The binder covers a patch of acyl-coenzyme A thioesterase THEM4 from Oceanospirillaceae made up of a strand, helical segments, loops and the chain's tail. The structures and binding outcomes here all come from computation, not experiment.

Target sequence: MTQHEWRPLTNIDHDCFGCGQHNHQGLKMTFATNGEQLRSELVIPEHLRGWSNLVHGGITTTILDEMMGWAGIYFLNKFVLTRDIKVRFRLPVFIGESVSVIGYVAECKNDRRALLVAELYNSKGQLAAKAEGDFALFEPQRFAELNLVPDGKLEKMQQMFSCNQNIGA

Starting binder, an 87-residue miniprotein: DEERVLRLIRRAFRLSPRGRRRFGKRAGGKSVRRAKRRLLRALQRFLKSKGLDSRKLRRELRRMIRPVRNLSRLYYGIFRVKRLARQ

Predicted structure:
Amino acid sequence: MTQHEWRPLTNIDHDCFGCGQHNHQGLKMTFATNGEQLRSELVIPEHLRGWSNLVHGGITTTILDEMMGWAGIYFLNKFVLTRDIKVRFRLPVFIGESVSVIGYVAECKNDRRALLVAELYNSKGQLAAKAEGDFALFEPQRFAELNLVPDGKLEKMQQMFSCNQNIGA
Amino acid sequence: DEERVLRLIRRAFRLSPRGRRRFGKRAGGKSVRRAKRRLLRALQRFLKSKGLDSRKLRRELRRMIRPVRNLSRLYYGIFRVKRLARQ
């Protein structure tokens, strides 16, 4: 009837620009789920400004891409890579403003591709930007064959996926 | 028994009749219907592997899934059931 309570998700990637908690130049995004979508809330720091006190459009795009990637991982249990992304900017977003971002699966016809969506809301609760992305999906063995991550990191990422996907914990 | 399994499925996947249309317009009911068929097939295969498959249980599963329209929840359910079936 109402939305389920929001449950925080664990992240082990400390260096990612989007979600890495030890990347002082990054966004330090954190994520939660209610079982139907992901949510992240953040305040965008000063050094990520574009013109005047506006958040740089590229940073808004990065926020949306990160959210879509997390949603794909969580709901589809796959490694993901962005193939394309379309962003519609609707309202300005300002430095220092608290924003709310959600992500969900819009379509997944097979095990190789998914259409993911992320939406960013300004501090007034208005939709300020929306992205749709076509993502490539990978089983762990196929992703390993791409040789994109160091030895051992893939295993840690899979452990994170499993930990976060415990419904009822 | 069958009732315990139904309660577990309902709780784990949040397949209540009232929580189905929370966010965003779905692209066509075709995608939702396809995802539901995949979920039902995965559930039936899992139940068969446990010796619990019956016409009555299949009917109840369809009833529980019918009101669900959130694709993220359906795809998550599919993945979880397939994981369980491999154990």
């Amino acid at each position: 009837m109402t939305q389920h309570e929001w449950r925080p998700l664990t992240n082990i990637d400390h260096d990612c620009f989007g979600c890495g908690q030890h990347n002082h130049q990054g966004l330090k995004m954190t994520f939660a789920t209610n079982g139907e979508q992901l949510r992240s809330e953040l305040v965008i720091p000063e050094h990520l400004r574009g013109w005047s006190n506006l958040v740089h459009g590229g940073i808004t795009t990065t926020i949306l891409d990160e959210m879509m990637g997390w949603a794909g991982i969580y709901f589809l249990n796959k490694f993901v890579l962005t193939r394309d992304i379309k962003v519609r900017f609707r309202l300005p977003v300002f430095i220092g403003e608290s924003v709310s971002v959600i992500g969900y699966v819009a379509e997944c016809k097979n095990d190789r591709r998914a259409l993911l969506v992320a939406e960013l809301y300004n501090s007034k609760g208005q939709l300020a930007a929306k992205a749709e992305g076509d993502f490539a999906l990978f089983e762990p063995q196929r992703f390993a064959e791409l040789n994109l991550v160091p030895d051992g990191k893939l295993e840690k990422m899979q452990q994170m996926f499993s930990c976060n996907q415990n419904i009822g914990a | 028994d069958e009732e315990r399994v139904l309660r577990l499925i309902r709780r784990a996947f949040r397949l209540s009749p009232r929580g189905r249309r929370r966010f965003g317009k779905r692209a066509g009911g075709k995608s939702v219907r396809r995802a539901k068929r995949r979920l039902l097939r995965a559930l039936q295969r899992f139940l068969k592997s446990k010796g619990l498959d019956s016409r009555k249980l299949r009917r109840e599963l369809r009833r529980m899934i019918r009101p669900v329209r959130n694709l993220s929840r359906l795809y998550y359910g599919i993945f979880r059931v397939k994981r369980l079936a491999r154990q």

Binder helix 4 makes most of the initial contacts, around the target's Glu36, Tyr74 to Asn77, Val105 to Cys108 and Gln165. Each variant is built on, and compared with, the current lead. Substituted residues are always the binder's, and the partners they touch are the target's.

## Variant 1

Leu71 in helix 4 rests on the target's Ala106, while loop residues Ser16 and Lys25 have no steady partner. Is predicted binding stronger or weaker with S16N+K25S+L71V?

Stronger, and this becomes the current lead. Val71 meets Val105 instead, which binder Tyr75 stops touching, and both loop positions stay free. The shorter side chain may fit the strand better, though its effect is not isolated.

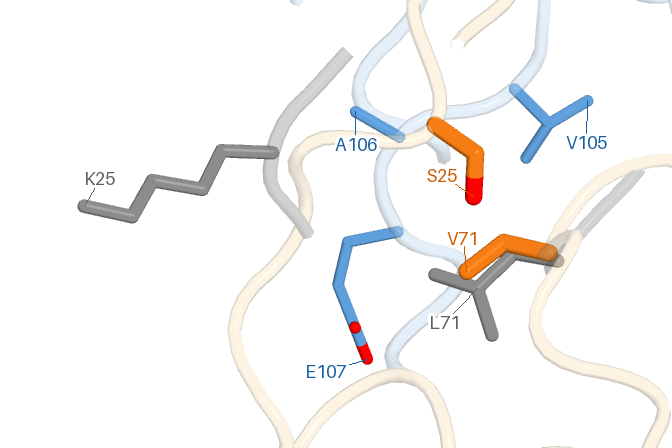
L71V and K25S, with target Val105, Ala106 and Glu107; close-ups show old side chains in gray, new ones in orange and target residues in blue. The close-ups each come from a single predicted structure, whose polar contacts are dashed; the text goes by what most predictions agree on, which may be fewer bonds.

## Variant 2

Tyr76 in helix 4 lies against the target's Tyr74, Phe75 and Gln165, hydrogen-bonding to the Gln165 backbone. A colleague expects Y76F to bind more poorly. Do the predictions agree?

No, predicted binding is comparable, and the lead stays. Phe76 loses that bond but keeps the packing and a backbone-to-backbone bond with Phe75, so the hydroxyl appears dispensable.

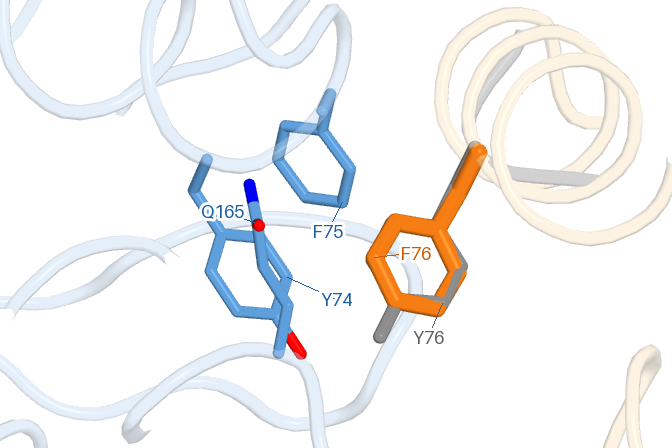
Y76F with target Tyr74, Phe75 and Gln165.

## Variant 3

Arg38 in helix 2 and Arg80 in helix 4 hydrogen-bond to the target backbone at Cys108 and Gln165, respectively. Phe79, also in helix 4, touches Asn77 and Gln165. Is R38V+F79I+R80N a predicted gain, a loss or neutral?

A large loss, with no reliable placement of the binder. Valine cannot make Arg38's bond and asparagine may be too short for Arg80's, but the causes cannot be separated.

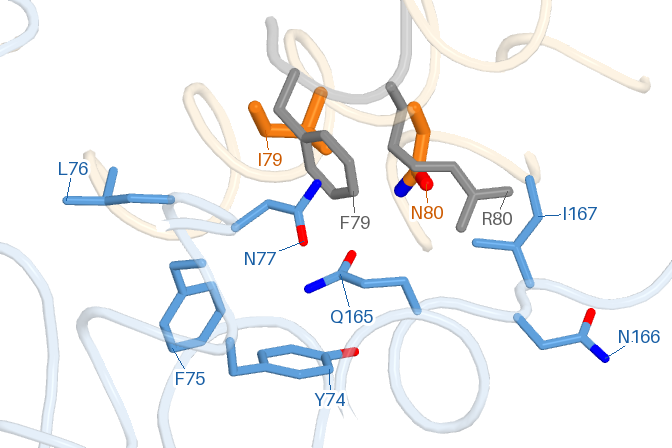
F79I and R80N with target Tyr74 to Asn77 and Gln165 to Ile167.

## Variant 4

Ser72 in helix 4 touches the target's Phe75 and bonds to the Val105 backbone. Phe79 meets Asn77 and Gln165, loop residue Phe23 meets Gln37, and Arg18 is free. Does R18Y+F23V+S72G+F79G weaken or strengthen the modelled grip?

It weakens it greatly, leaving the pose uncertain. The glycines remove interface side chains and may loosen helix 4, although the loop substitutions could contribute.

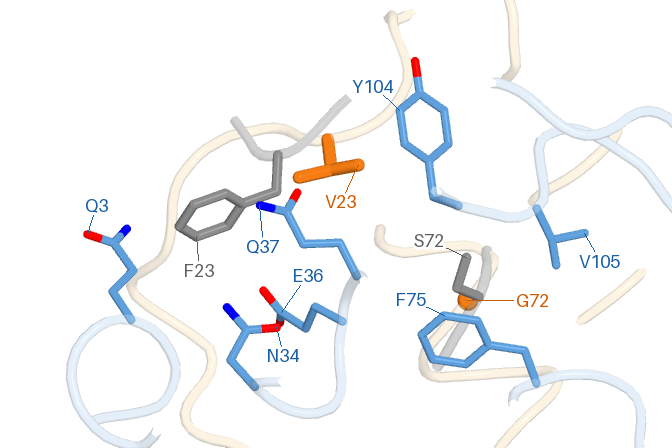
F23V and S72G laid onto the earlier pose, with target Gln37, Phe75 and Val105.

## Variant 5

Arg38 and Arg80 bond to the target backbone, while Tyr76 and Phe79 cover the surface around its Phe75, Asn77 and Gln165. Will R38I+Y76M+F79L+R80I let the binder engage more strongly?

No, predicted engagement is far weaker, and no convincing complex emerges. These greasy replacements probably cannot make up for the lost polar bonds and the ring at 76.

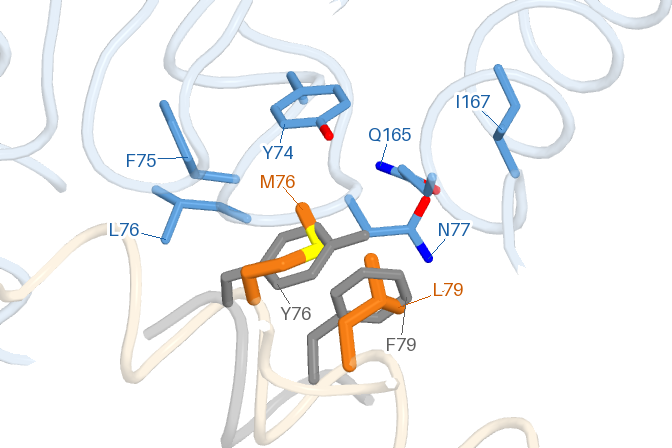
Y76M and F79L with target Tyr74 to Asn77, Gln165 and Ile167.

## Variant 6

Ser31 in helix 2 grazes the target's Ala106 and Glu107, Phe79 meets Asn77 and Gln165, and Arg20 has no steady partner. Is the binder expected to be worse after R20K+S31D+F79N?

Yes, far worse in the prediction, which cannot place it confidently. Asp31 may repel Glu107, and polar Asn79 may pack poorly.

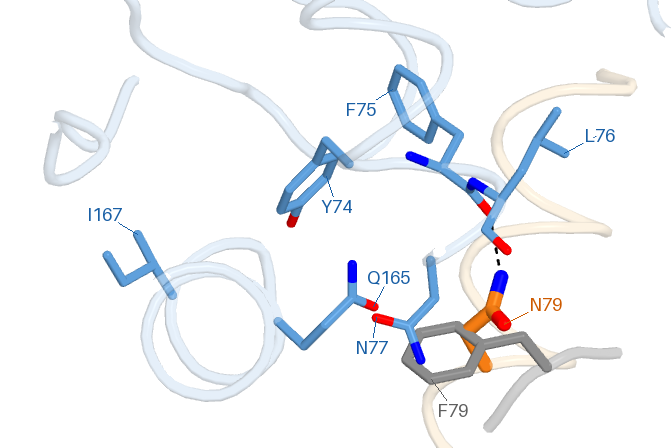
F79N with target Leu76, Asn77 and Gln165.

## Variant 7

Loop residue Phe23 leans on the target's Gln37, and Arg18 makes no lasting contact. Which word fits predicted binding for R18Q+F23K, stronger or weaker?

Much weaker, with no dependable pose. So modest a contact hardly explains this; the loop's shape may be disturbed.

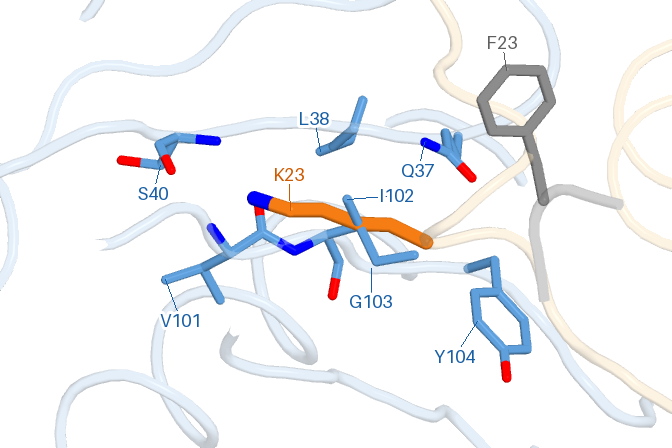
F23K laid onto the earlier pose, with target Gln37, Ile102 and Tyr104.

## Variant 8

Arg73 in helix 4 forms a salt bridge with the target's Glu36. Is a colleague right to expect poorer binding from R73I?

Yes, predicted binding falls, and the lead stays. Ile73 finds no steady partner and the binder shifts, parting its Asn70 from Glu36 and its Tyr76 from Gln165. The charge pair probably holds the helix in position.

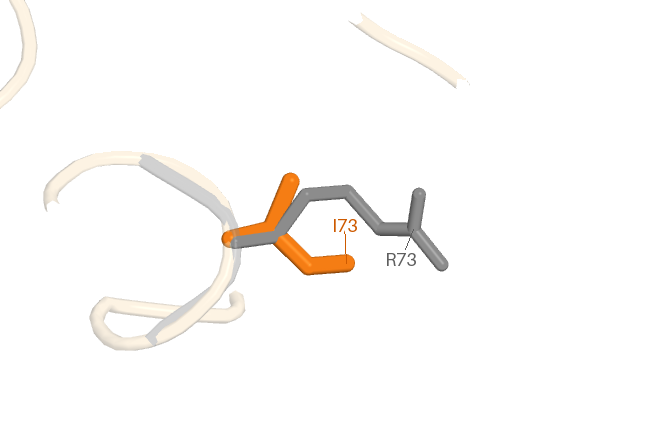
R73I with the old binder laid onto the new pose, and no target residue near enough to draw.

## Variant 9

Ala12 in helix 1 is free, Phe23 touches the target's Gln37, Ser31 grazes Ala106 and Glu107, and Tyr76 sits against Tyr74, Phe75 and Gln165. Would you label A12I+F23P+S31A+Y76F a gain, a loss or neutral?

A predicted gain, and all four substitutions carry forward. Ala31 settles against Glu107, Pro23 brushes Gln37, Ile102 and Tyr121, and Ile12 stays free. Phe76 keeps its packing without the hydroxyl bond. Y76F alone was neutral, so the others probably matter, perhaps through proline stiffening the loop or alanine favoring the helix.

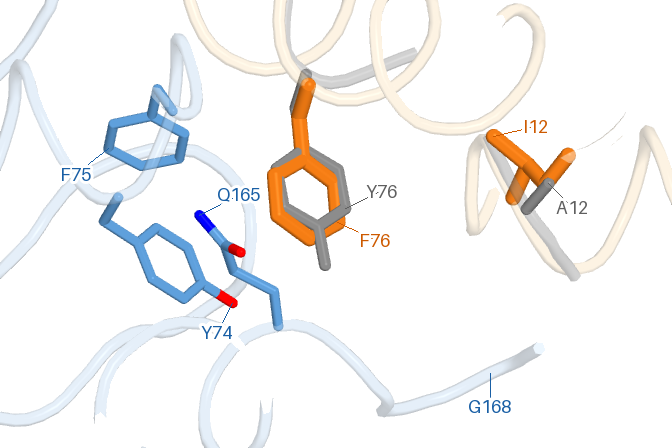
Y76F and A12I with target Tyr74, Phe75, Gln165 and Gly168.

## Variant 10

In this lead, Arg80 only skims the target's Gln165, Gly168 and Ala169. Does R80Q loosen or tighten the computed grip?

It tightens it, giving a new lead. Gln80 hydrogen-bonds to the Gln165 backbone, while binder Phe76 gains Ile167 and binder Arg83 bonds to Gln165. The shorter, neutral amide seems to let the target's tail settle against helix 4.

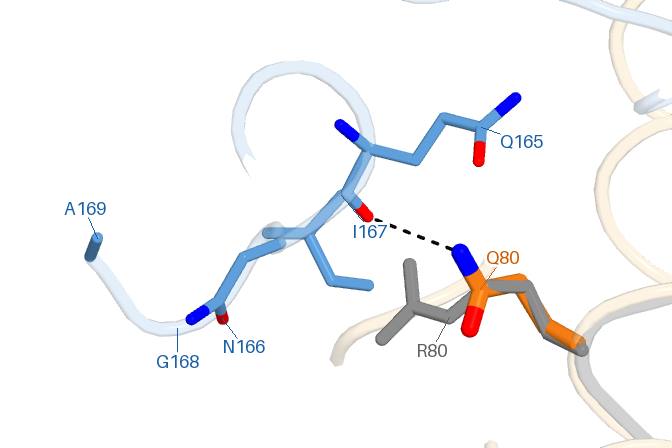
R80Q with target Gln165 to Ala169.

## Variant 11

Phe79 now contacts the target's Phe75, Asn77 and Gln165, and loop residue Arg14 has no steady partner. Will R14G+F79V make the binder engage more strongly?

Yes, by prediction, and both are kept. Gly14 stays free, and Val79 touches Leu76, Asn77 and Gln165. Binder Leu8 reaches Ala169, Gln80 meets Ile167, and Arg83 moves its bond from Gln165 to the Ser162 backbone. Valine may allow a closer fit, but Gly14 could share the credit. Earlier replacements at 79 all came with other changes, so their losses need not originate here.

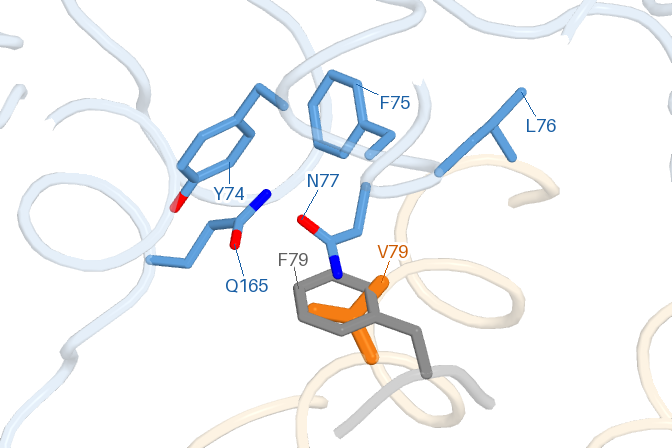
F79V with target Leu76, Asn77 and Gln165.

## Variant 12

Arg34 in helix 2 pairs with the target's Glu107 and touches Lys109. Arg73 pairs with Glu36 and bonds to the Asn34 backbone, Gln80 holds Gln165 and Ile167, and Gly24 is free. Does G24I+R34F+R73I+Q80L make a worse binder?

Yes, much worse by computation, with no trustworthy pose. Hydrophobic side chains cannot sustain these salt bridges and hydrogen bonds, which is the likely cause; R73I already hurt alone.

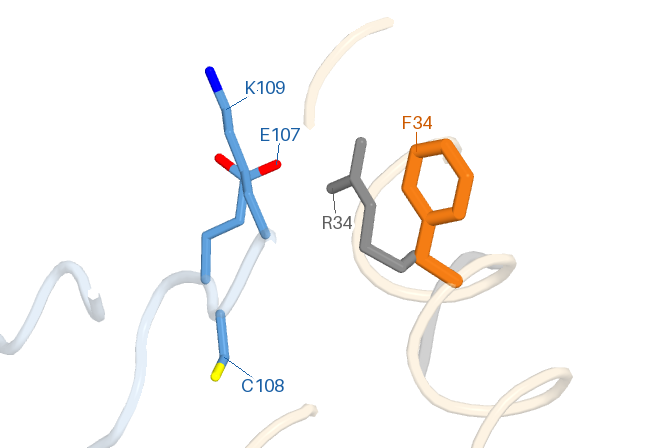
R34F laid onto the earlier pose, with target Glu107, Cys108 and Lys109.

## Variant 13

Arg38 bonds to the target's Cys108 backbone, and Gln80 bonds to the Gln165 backbone while resting on Ile167. Is predicted binding stronger or weaker with R38Q+Q80V?

Weaker, so neither is kept. Gln38 only brushes Cys108, Val80 only brushes Ile167, and both bonds vanish. Glutamine probably lacks the reach needed at 38, and valine has no side-chain donor.

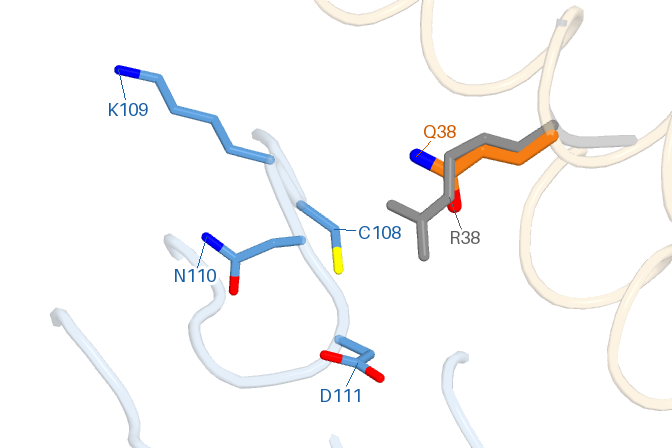
R38Q with target Cys108 to Asp111.

## Variant 14

Loop residue Arg22 pairs with the target's Glu36, Ser72 bonds to the Val105 backbone, and Phe76 lies against Tyr74, Phe75, Gln165 and Ile167. A colleague suspects R22M+S72A+F76L binds more poorly. Is that so?

Yes, predicted binding is far poorer and the placement doubtful. A charge, a hydroxyl and an aromatic ring go together, and any of them could matter.

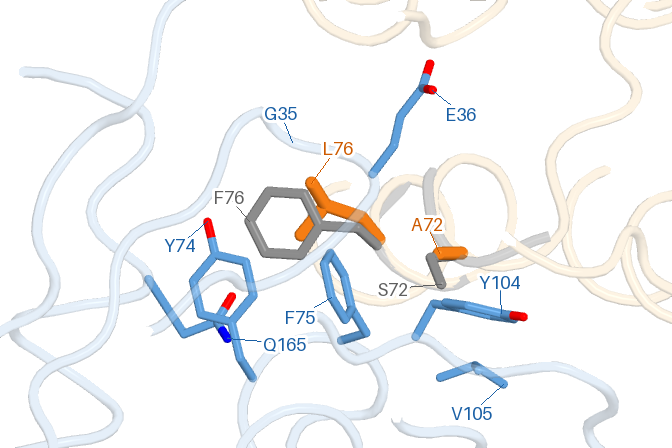
F76L and S72A with target Tyr74, Phe75, Val105 and Gln165.

## Variant 15

Leu8 in helix 1 touches the target's last residue, Ala169. Is L8I a predicted gain, a loss or neutral?

Neutral, and the lead is unchanged. Ile8 keeps the contact, suggesting that either branching pattern suits this edge.

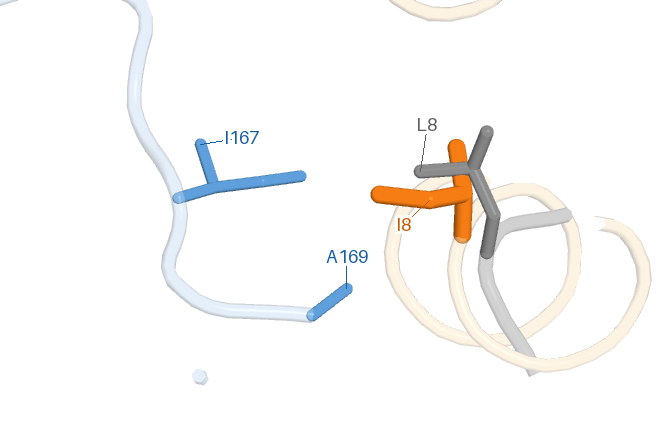
L8I with target Ile167 and Ala169.

## Variant 16

Gly28, in a loop, has no steady contact with the target. Does G28R weaken or strengthen the modelled grip?

Neither appreciably, and it is not kept. Arg28 finds no partner. Binder Leu8 and Arg11 lose touch with Ala169, so those contacts probably add little.

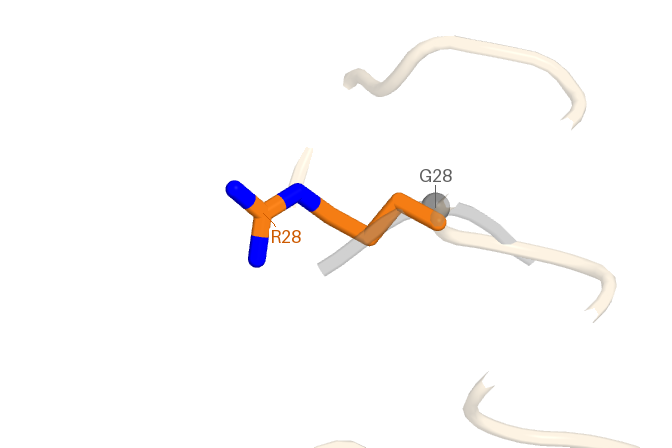
G28R, with no target residue near enough to draw.

## What the target wants

Variant 11 is the overall best, with a confidently modelled interface and far better predicted binding than the start.

Final binder: DEERVLRLIRRIFGLNPRGRRRPGSRAGGKAVRRAKRRLLRALQRFLKSKGLDSRKLRRELRRMIRPVRNVSRLYFGIVQVKRLARQ

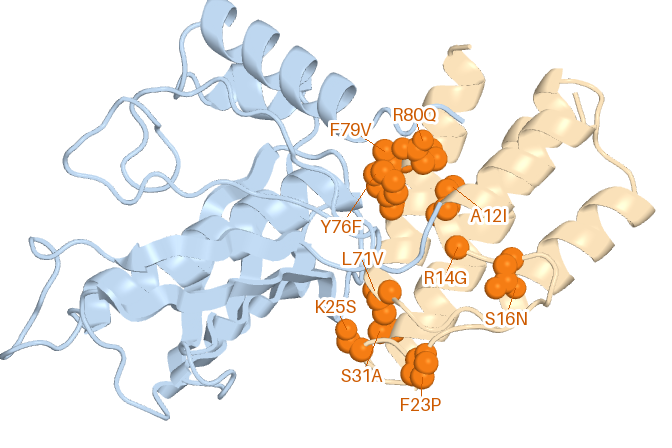
The final complex, with the target pale blue, the binder pale orange and side chains that differ from the start as orange spheres.

The predictions favor an interface carried by binder helix 4. Arginine at 73, facing the target's Glu36, and glutamine at 80, bonding to its Gln165 backbone, have the clearest support. Position 76 takes either phenylalanine or tyrosine against the target's Tyr74 and Phe75.

With less direct evidence, they favor compact valines at binder positions 71 and 79, alanine at 31 and proline at 23. Binder Ser72, Tyr75, Arg38 and Arg83 supply hydrogen bonds to the target backbone, while Arg22 and Arg34 complement the target's Glu36 and Glu107.

Above all, the predictions argue against trading these charged and hydrogen-bonding side chains for hydrophobic ones. Removing the ring at 76, putting glycines in helix 4 and placing an acid beside the target's Glu107 also look unfavorable, though each is seen only alongside other substitutions.